Substitutions in a minibinder against beta-hydroxyacyl-ACP dehydratase

The target was a beta-hydroxyacyl-ACP dehydratase from Verrucomicrobiota.

Target sequence: MDRKLNRQEIEALMPHGDPFLFIDSAEIGIGSAKMKYKTRGDEFFFKGHFKNNPIFPATLMMEAVGQLGVLYLLASPDPAIEKPVDPKKIFFISSDNARCSRFCRPGETLDIELKVSRIRRPLFLFEGMSSVGGERASFVEKITLTFDYKS

Starting binder sequence: PSYPEIALKAFSDLYDNGEHDAANIAQAIYELIAVGRSMGVSEDDIEDSIIEGYEKAEAAWLRRQ

Structure prediction before any mutation:
């Protein structure tokens, strides 16, 4: 049974905030999660990425996948998460085999899906896929975060 | 030393020195992944060794508190 979160609820949970929070809404389940981010065009990176050719940076697609992983740890009903996770104890370790295949332009929505590979302290491993307009935009085979519970 | 022994020692050293905060644990994990890959250890075995080494080091430290 998925937990649905709006932007305000996500802001309250996440250590990330504007202008570096790339999740507008999410559905967080057991073993999986998904989220949406609607680009507006006034985001800070569109000014320079690229000059006169605004394109959502591929590296920020990967950031958004990682942010969904953080949200999973903080919000999922997954019984593998046995206690409340401390957002200050979540660290990015690695990402492997990332590919990009479609641009995301201003006004388009970035859709991200996360699939859990493994959760056992201190490691959380997952894969992520982003889509734009129903087409795959990026895929990350393995993202690794560390985490631990609140004291 | 075997890779599981390397992982256990890394976490045990942090606990023994009172340096087992989350940032230092994350740094040790960065180094363990790099070492495991350089030794030709499989990704699954690296993950298992990190998890088990962390659990063993923590359990041993808690028993001494």
């Amino acid at each position: 049974m998925d937990r649905k979160l709006n932007r305000q609820e996500i802001e309250a949970l996440m250590p990330h905030g504007d202008p570096f929070l790339f999740i507008d809404s999410a559905e967080i389940g057991i073993g999986s999660a998904k989220m949406k981010y609607k680009t507006r065009g006034d985001e800070f990176f569109f000014k320079g990425h690229f000059k006169n050719n605004p394109i959502f940076p591929a590296t920020l697609m990967m950031e958004a996948v990682g942010q969904l992983g953080v949200l999973y740890l903080l919000a999922s009903p997954d019984p593998a998460i046995e206690k409340p996770v401390d957002p200050k104890k979540i660290f990015f370790i690695s990402s492997d085999n990332a590919r990009c295949s479609r641009f995301c332009r201003p006004g388009e929505t970035l859709d991200i899906e996360l699939k859990v590979s493994r959760i056992r302290r201190p490691l959380f491993l997952f894969e992520g896929m982003s889509s734009v307009g129903g087409e795959r935009a990026s895929f990350v085979e393995k993202i690794t975060l560390t985490f631990d519970y609140k004291s | 030393p075997s890779y599981p022994e390397i992982a256990l020692k890394a976490f045990s050293d942090l606990y023994d020195n009172g340096e087992h905060d989350a940032a230092n644990i994350a740094q040790a994990i960065y180094e363990l992944i790099a070492v495991g890959r350089s030794m030709g250890v499989s990704e699954d075995d690296i993950e298992d060794s990190i998890i088990e080494g962390y659990e063993k080091a923590e359990a041993a430290w808690l028993r001494r508190q």

All structures and binding outcomes were computed predictions, not measurements.

The first mutant made the substitutions Y3F/I29V in the starting binder, the initial baseline. Binder Tyr3 had no steady target contact, while Ile29, on helix 2, lay against the target's Ile93, Pro122, Leu123 and Thr146. The prediction was that the pair greatly weakened binding. No reliable bound arrangement emerged, so the contacts could not show which substitution was responsible.

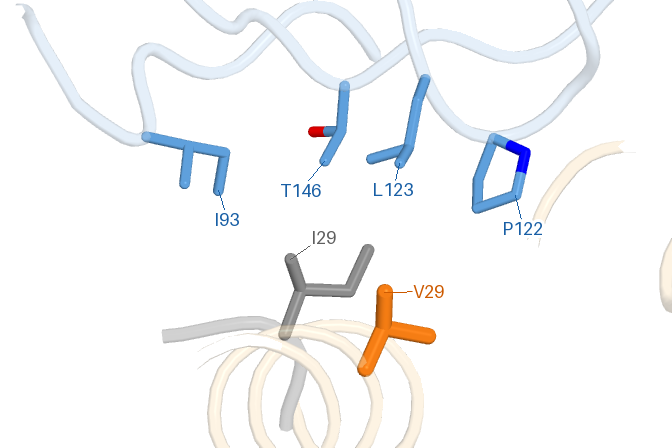
I29V laid onto the baseline pose near target Ile93, Pro122, Leu123 and Thr146, with the old side chain gray, the new orange and target residues blue. Here and below, any dashes link polar atoms that lie close in one sampled model; some don't hold up in repeat predictions, and the text doesn't count them.

R37K/E58K altered two salt bridges, from binder Arg37 on helix 2 to target Asp96 and from binder Glu58 on helix 3 to target Arg121. Under these substitutions, predicted affinity fell sharply. The binder could not be placed with confidence, perhaps in part because its Lys58 would repel target Arg121.

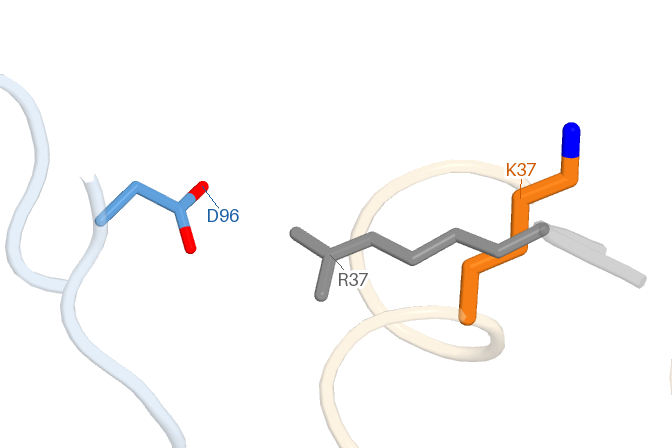
R37K beside target Asp96.

A22Q/Y54I replaced binder Ala22, which touched target Lys89 and Phe91, and binder Tyr54, which rested on target Arg121 and Pro122 and hydrogen-bonded to Asp148. Computed affinity declined from the baseline. The new glutamine hydrogen-bonded to target Thr146 and the Lys89 backbone, but the isoleucine kept only Pro122, and some packing elsewhere disappeared. The losses apparently outweighed the added bonds.

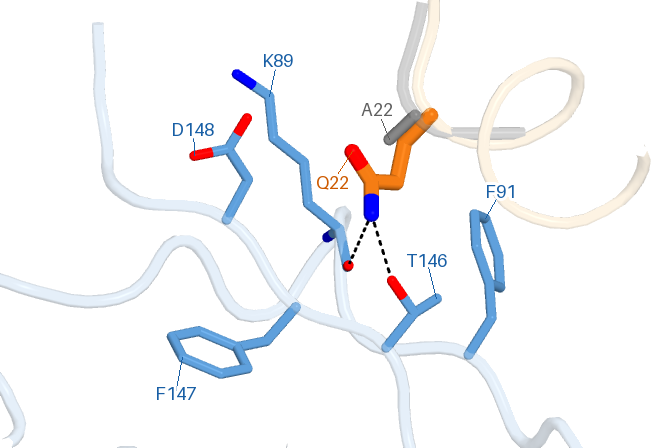
A22Q near target Lys89, Phe91 and Thr146.

A26Q/E47R changed binder Ala26, which sat on target Phe91, and binder Glu47, which paired with target Arg118 and Lys142 while touching Leu123 and Leu125. Once both were introduced, the modelled binding became much weaker. The glutamine still touched Phe91, but binder Ala23 no longer did. The arginine lay near the positive Lys142 and took over target Asp96 from binder Arg37, probably a poor exchange for the glutamate's bridges.

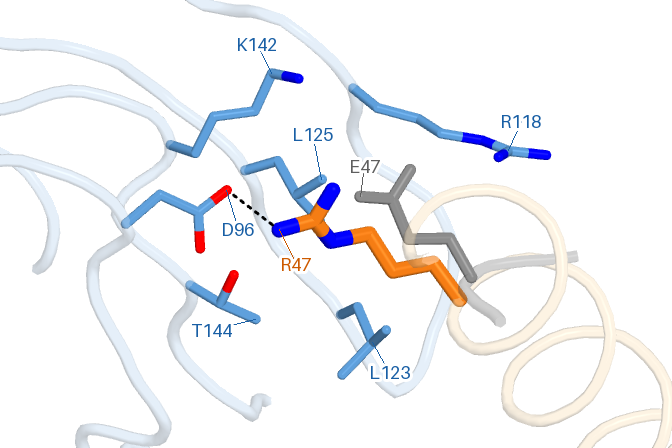
E47R among target Asp96, Arg118, Leu123, Leu125 and Lys142.

A26V/Y54M enlarged the binder alanine on target Phe91 and replaced the tyrosine that met target Arg121, Pro122 and Asp148. This mutant's affinity was estimated to be lower than the baseline's. Valine retained Phe91, but methionine reached only Pro122, suggesting that a nonpolar chain could not do the tyrosine's work. Binder Ala23 and Arg37 also lost their respective contacts with target Phe91 and Asp96.

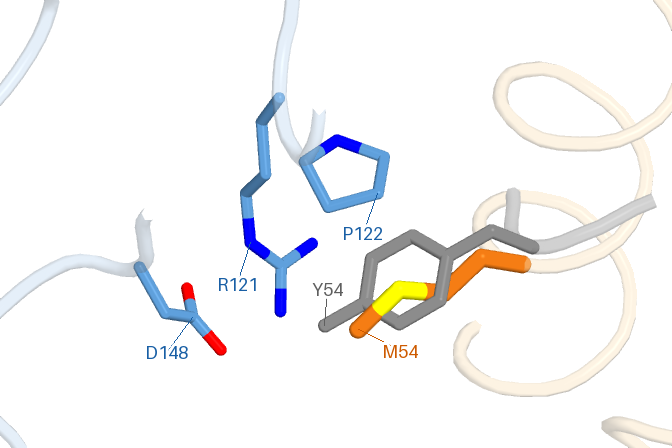
Y54M near target Arg121, Pro122 and Asp148.

A10S/A34K changed binder alanines on helices 1 and 2, neither in steady contact with the target. The pair was predicted to strengthen binding, and this mutant became the baseline. Neither new residue engaged the target, while binder Ile29 left target Ile93 and binder Tyr30 lost its hydrogen bond to the target's Phe92 backbone. The contacts did not explain the gain.

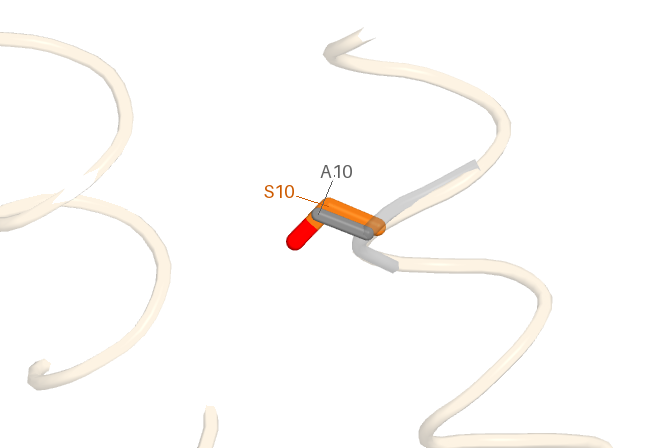
A10S, with no target residue close enough to be drawn.

A22K/A26F put large side chains in place of the binder alanines resting on target Lys89 and Phe91. With these substitutions, computed affinity dropped steeply. No dependable complex was obtained; crowding at Phe91 and repulsion from Lys89 were both plausible causes.

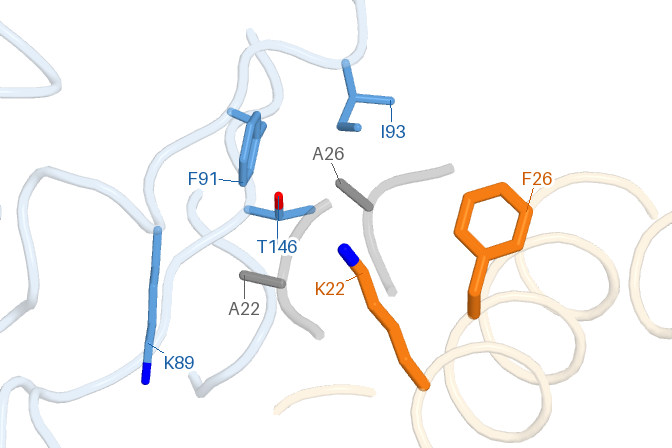
A22K/A26F laid onto the baseline pose near target Lys89, Phe91, Ile93 and Thr146.

A23E/I51L replaced binder Ala23, against target Phe91, and binder Ile51, on helix 3 against target Arg118, Arg120 and Leu123. The predicted result was a decline from the baseline. Both new residues kept those partners, but binder Glu47 lost target Leu123 and binder Tyr54 lost its bond to target Asp148. A charge beside an aromatic ring, or the altered branching, may have disturbed the fit.

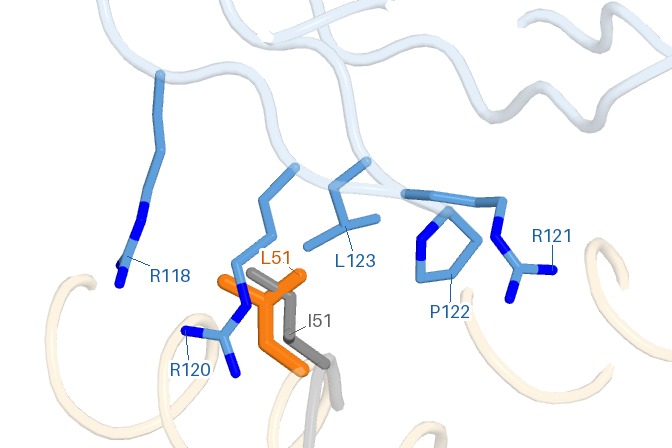
I51L beside target Arg118, Arg120 and Leu123.

I29V/Y54K shortened the binder isoleucine on target Pro122, Leu123 and Thr146, and replaced the tyrosine that touched target Arg121 and Pro122 and hydrogen-bonded to Arg121 and Asp148. With both in place, the binder was predicted to bind more tightly, and it became the baseline. Valine met target Ile93 and Thr146, and binder Ile50 gained target Pro122. Lysine kept Pro122 and formed a salt bridge with Asp148, which may have offset its closeness to the positive Arg121.

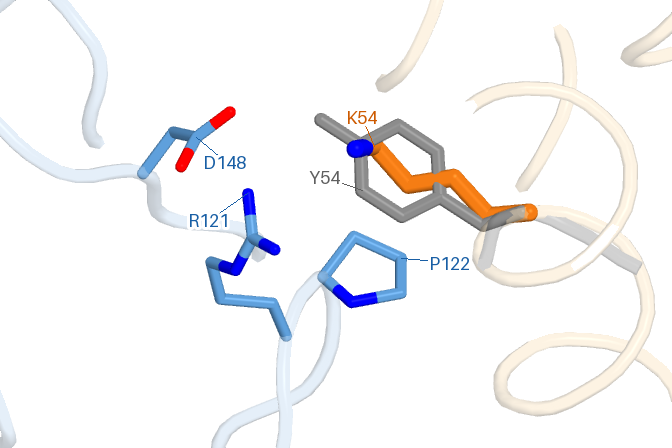
Y54K near target Arg121, Pro122 and Asp148.

A26L/R37K changed the binder alanine on target Phe91 and the arginine paired with target Asp96. Affinity was estimated to be far below the baseline's. Leucine touched Phe91 while binder Ala23 lost it, and lysine found no steady partner. Both ends of the contact along helix 2 may therefore have loosened.

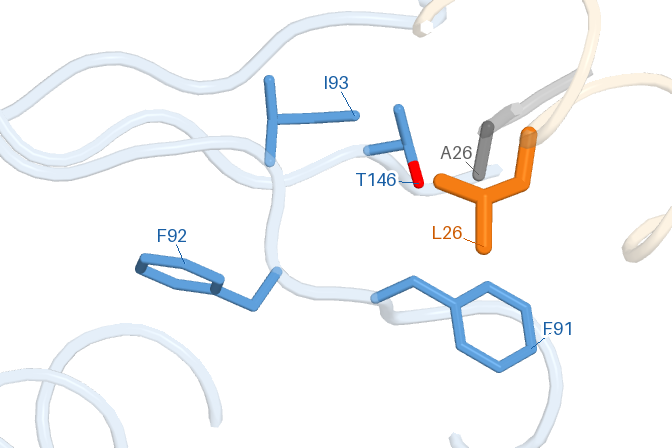
A26L near target Phe91, Phe92, Ile93 and Thr146.

A26R/E47H replaced the same alanine on target Phe91, along with the binder glutamate bridging target Arg118 and Lys142. The prediction was that binding stayed about the same, and the baseline was kept. Histidine lost both bridges but still lay on target Leu123 and Leu125. Arginine spanned target Phe91 and Ile93 and hydrogen-bonded to the Phe92 backbone, possibly making up the loss.

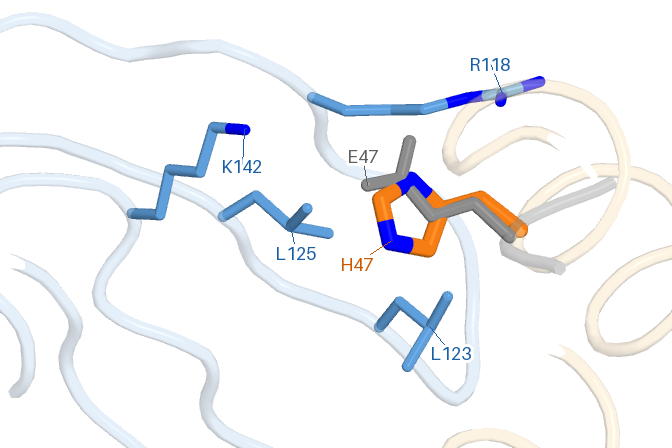
E47H among target Arg118, Leu123, Leu125 and Lys142.

R37V/E43V removed the charges of binder Arg37 and Glu43, which paired with target Asp96 and Lys142, respectively. Under this pair, predicted affinity went far down. The binder had no convincing placement, plausibly because short, nonpolar valines could replace neither salt bridge.

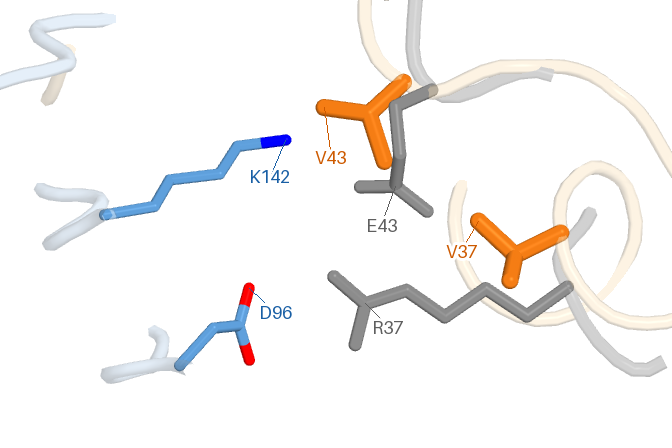
R37V/E43V laid onto the baseline pose beside target Asp96 and Lys142.

V29T/R37K changed the binder valine on target Ile93 and Thr146 and the arginine bridging to target Asp96. Computed affinity showed no clear departure from the baseline, which was retained. Threonine kept only Thr146, and lysine just grazed Asp96. Lysine at position 37 was thus tolerable here, suggesting that its earlier losses depended on the accompanying substitutions.

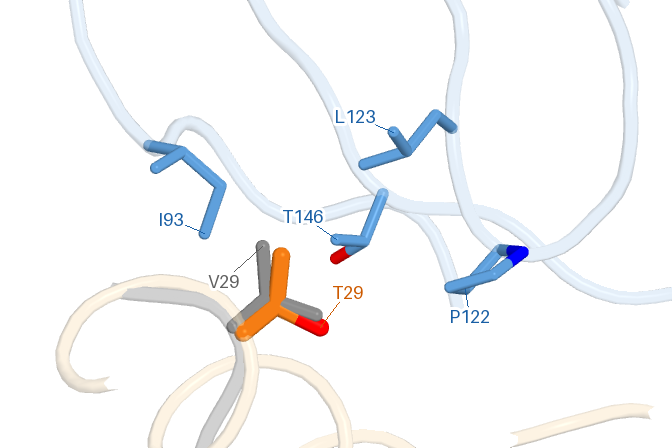
V29T near target Ile93, Pro122, Leu123 and Thr146.

Y30H/V35A altered helix 2 at binder Tyr30, which leaned on target Ile93, and binder Val35, which had no steady target contact. Once these were introduced, the modelled binding became tighter, and the mutant was adopted as the baseline. Histidine kept Ile93 and alanine stayed out of contact, so the contacts offered no clear reason for the gain.

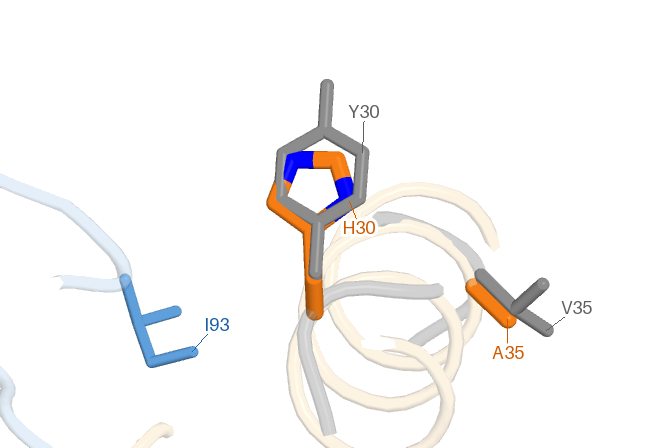
Y30H/V35A with target Ile93.

H30I/K54D replaced the binder histidine on target Ile93 and the lysine that touched target Pro122 and paired with Asp148. The estimated affinity was lower than the baseline's. Isoleucine retained Ile93, while aspartate kept Pro122 but bridged to target Arg121 instead of Asp148. As with isoleucine and methionine at position 54, giving up Asp148 may have been costly.

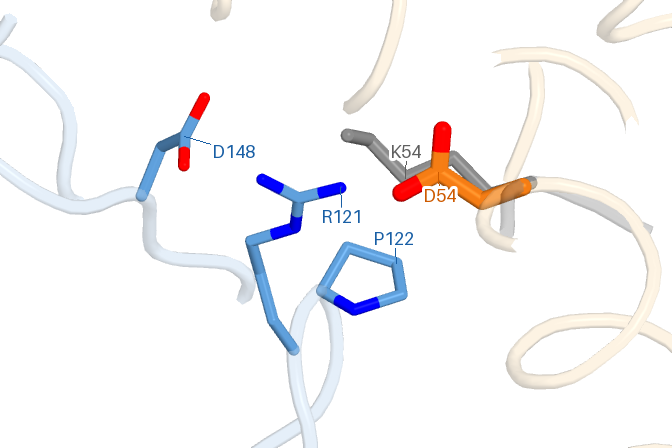
K54D near target Arg121, Pro122 and Asp148.

H30M/R37H changed the binder residues that touched target Ile93 and paired with target Asp96, respectively. The pair was expected to weaken binding. Methionine still met Ile93, but the new histidine had no steady partner, probably being too short and too weakly charged to hold Asp96.

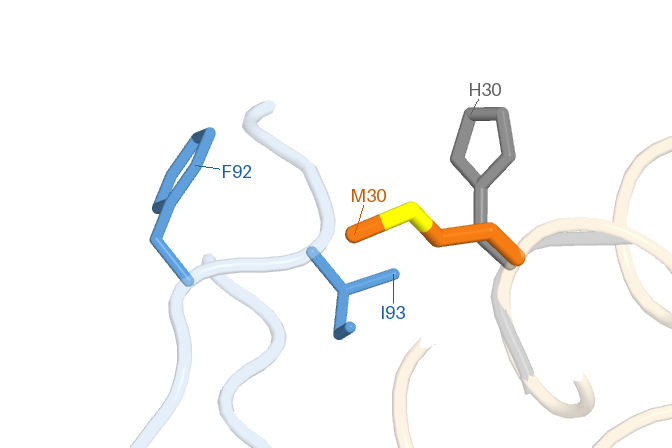
H30M beside target Phe92 and Ile93.

H30V/I51Y replaced the binder histidine on target Ile93 and the isoleucine lying against target Arg118, Arg120 and Leu123. Under these substitutions, modelled affinity fell a long way. Valine kept Ile93, but tyrosine touched only Arg120, and neighboring salt bridges rearranged. The ring may have been too bulky for the isoleucine's niche.

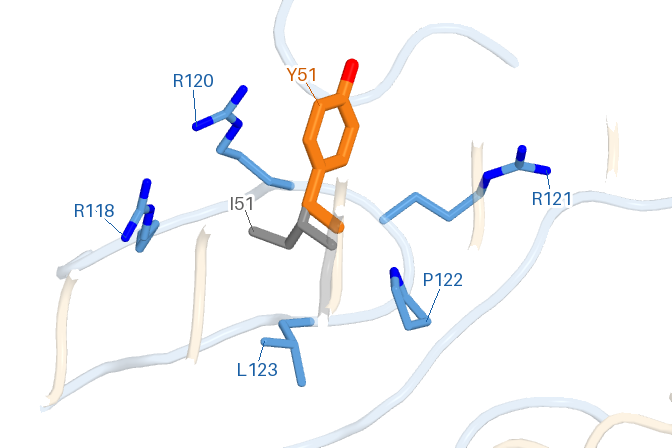
I51Y beside target Arg118, Arg120 and Leu123.

S2T/K54Y changed binder Ser2, a loop residue without steady target contact, and the lysine on target Pro122 and Asp148. Predicted affinity showed little departure from the baseline, which stayed in place. The restored tyrosine lay on target Arg121 and Pro122 and hydrogen-bonded to Asp148. Either way of engaging Asp148 appeared to serve, so the earlier gain from I29V/Y54K could not be assigned simply to lysine.

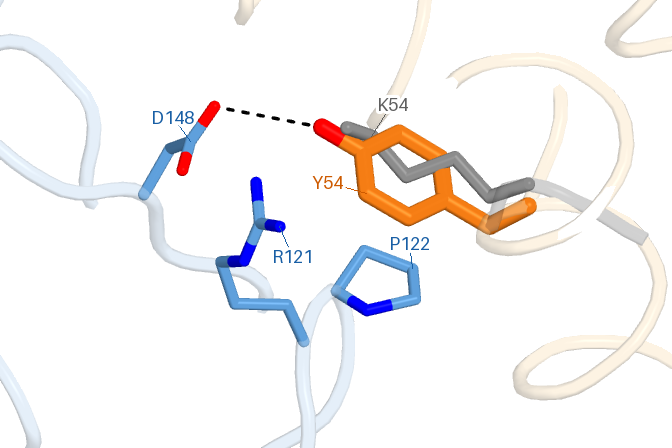
K54Y near target Arg121, Pro122 and Asp148.

The best design overall carried A10S/I29V/Y30H/A34K/V35A/Y54K. It was predicted to bind far better than the starting binder, with a confidently modelled interface.

Final binder sequence: PSYPEIALKSFSDLYDNGEHDAANIAQAVHELIKAGRSMGVSEDDIEDSIIEGKEKAEAAWLRRQ

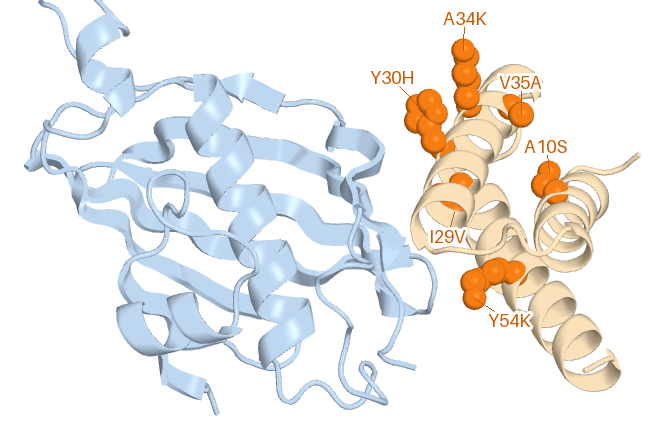
The whole final complex, with the target pale blue, the binder pale orange and side chains that differ from the start as orange spheres.

The predictions favored nonpolar packing bordered by complementary charges. On binder helix 2, that meant alanines at 22, 23 and 26 against target Phe91, valine at 29 against Thr146, histidine at 30 against Ile93, and arginine at 37 reaching Asp96. On helix 3, it meant isoleucines at 50 and 51 over target Leu123, and acidic residues at 43, 47, 48, 55 and 58 facing the target's Lys142, Arg118, Arg120 and Arg121. Binder position 54 did best with lysine or tyrosine, each able to rest on target Pro122 and offer a polar tip to Asp148.

The predictions disfavored mutants with positive charge at binder position 47 or 58, short side chains at 37, an aromatic ring at 51, or no link from 54 to target Asp148. Enlarging the alanines near target Phe91 also accompanied losses, except when binder Arg26 added a bond to the target backbone. Because substitutions came in pairs, these preferences remained inferences, and some of the predicted gain arose at positions with no steady target contact.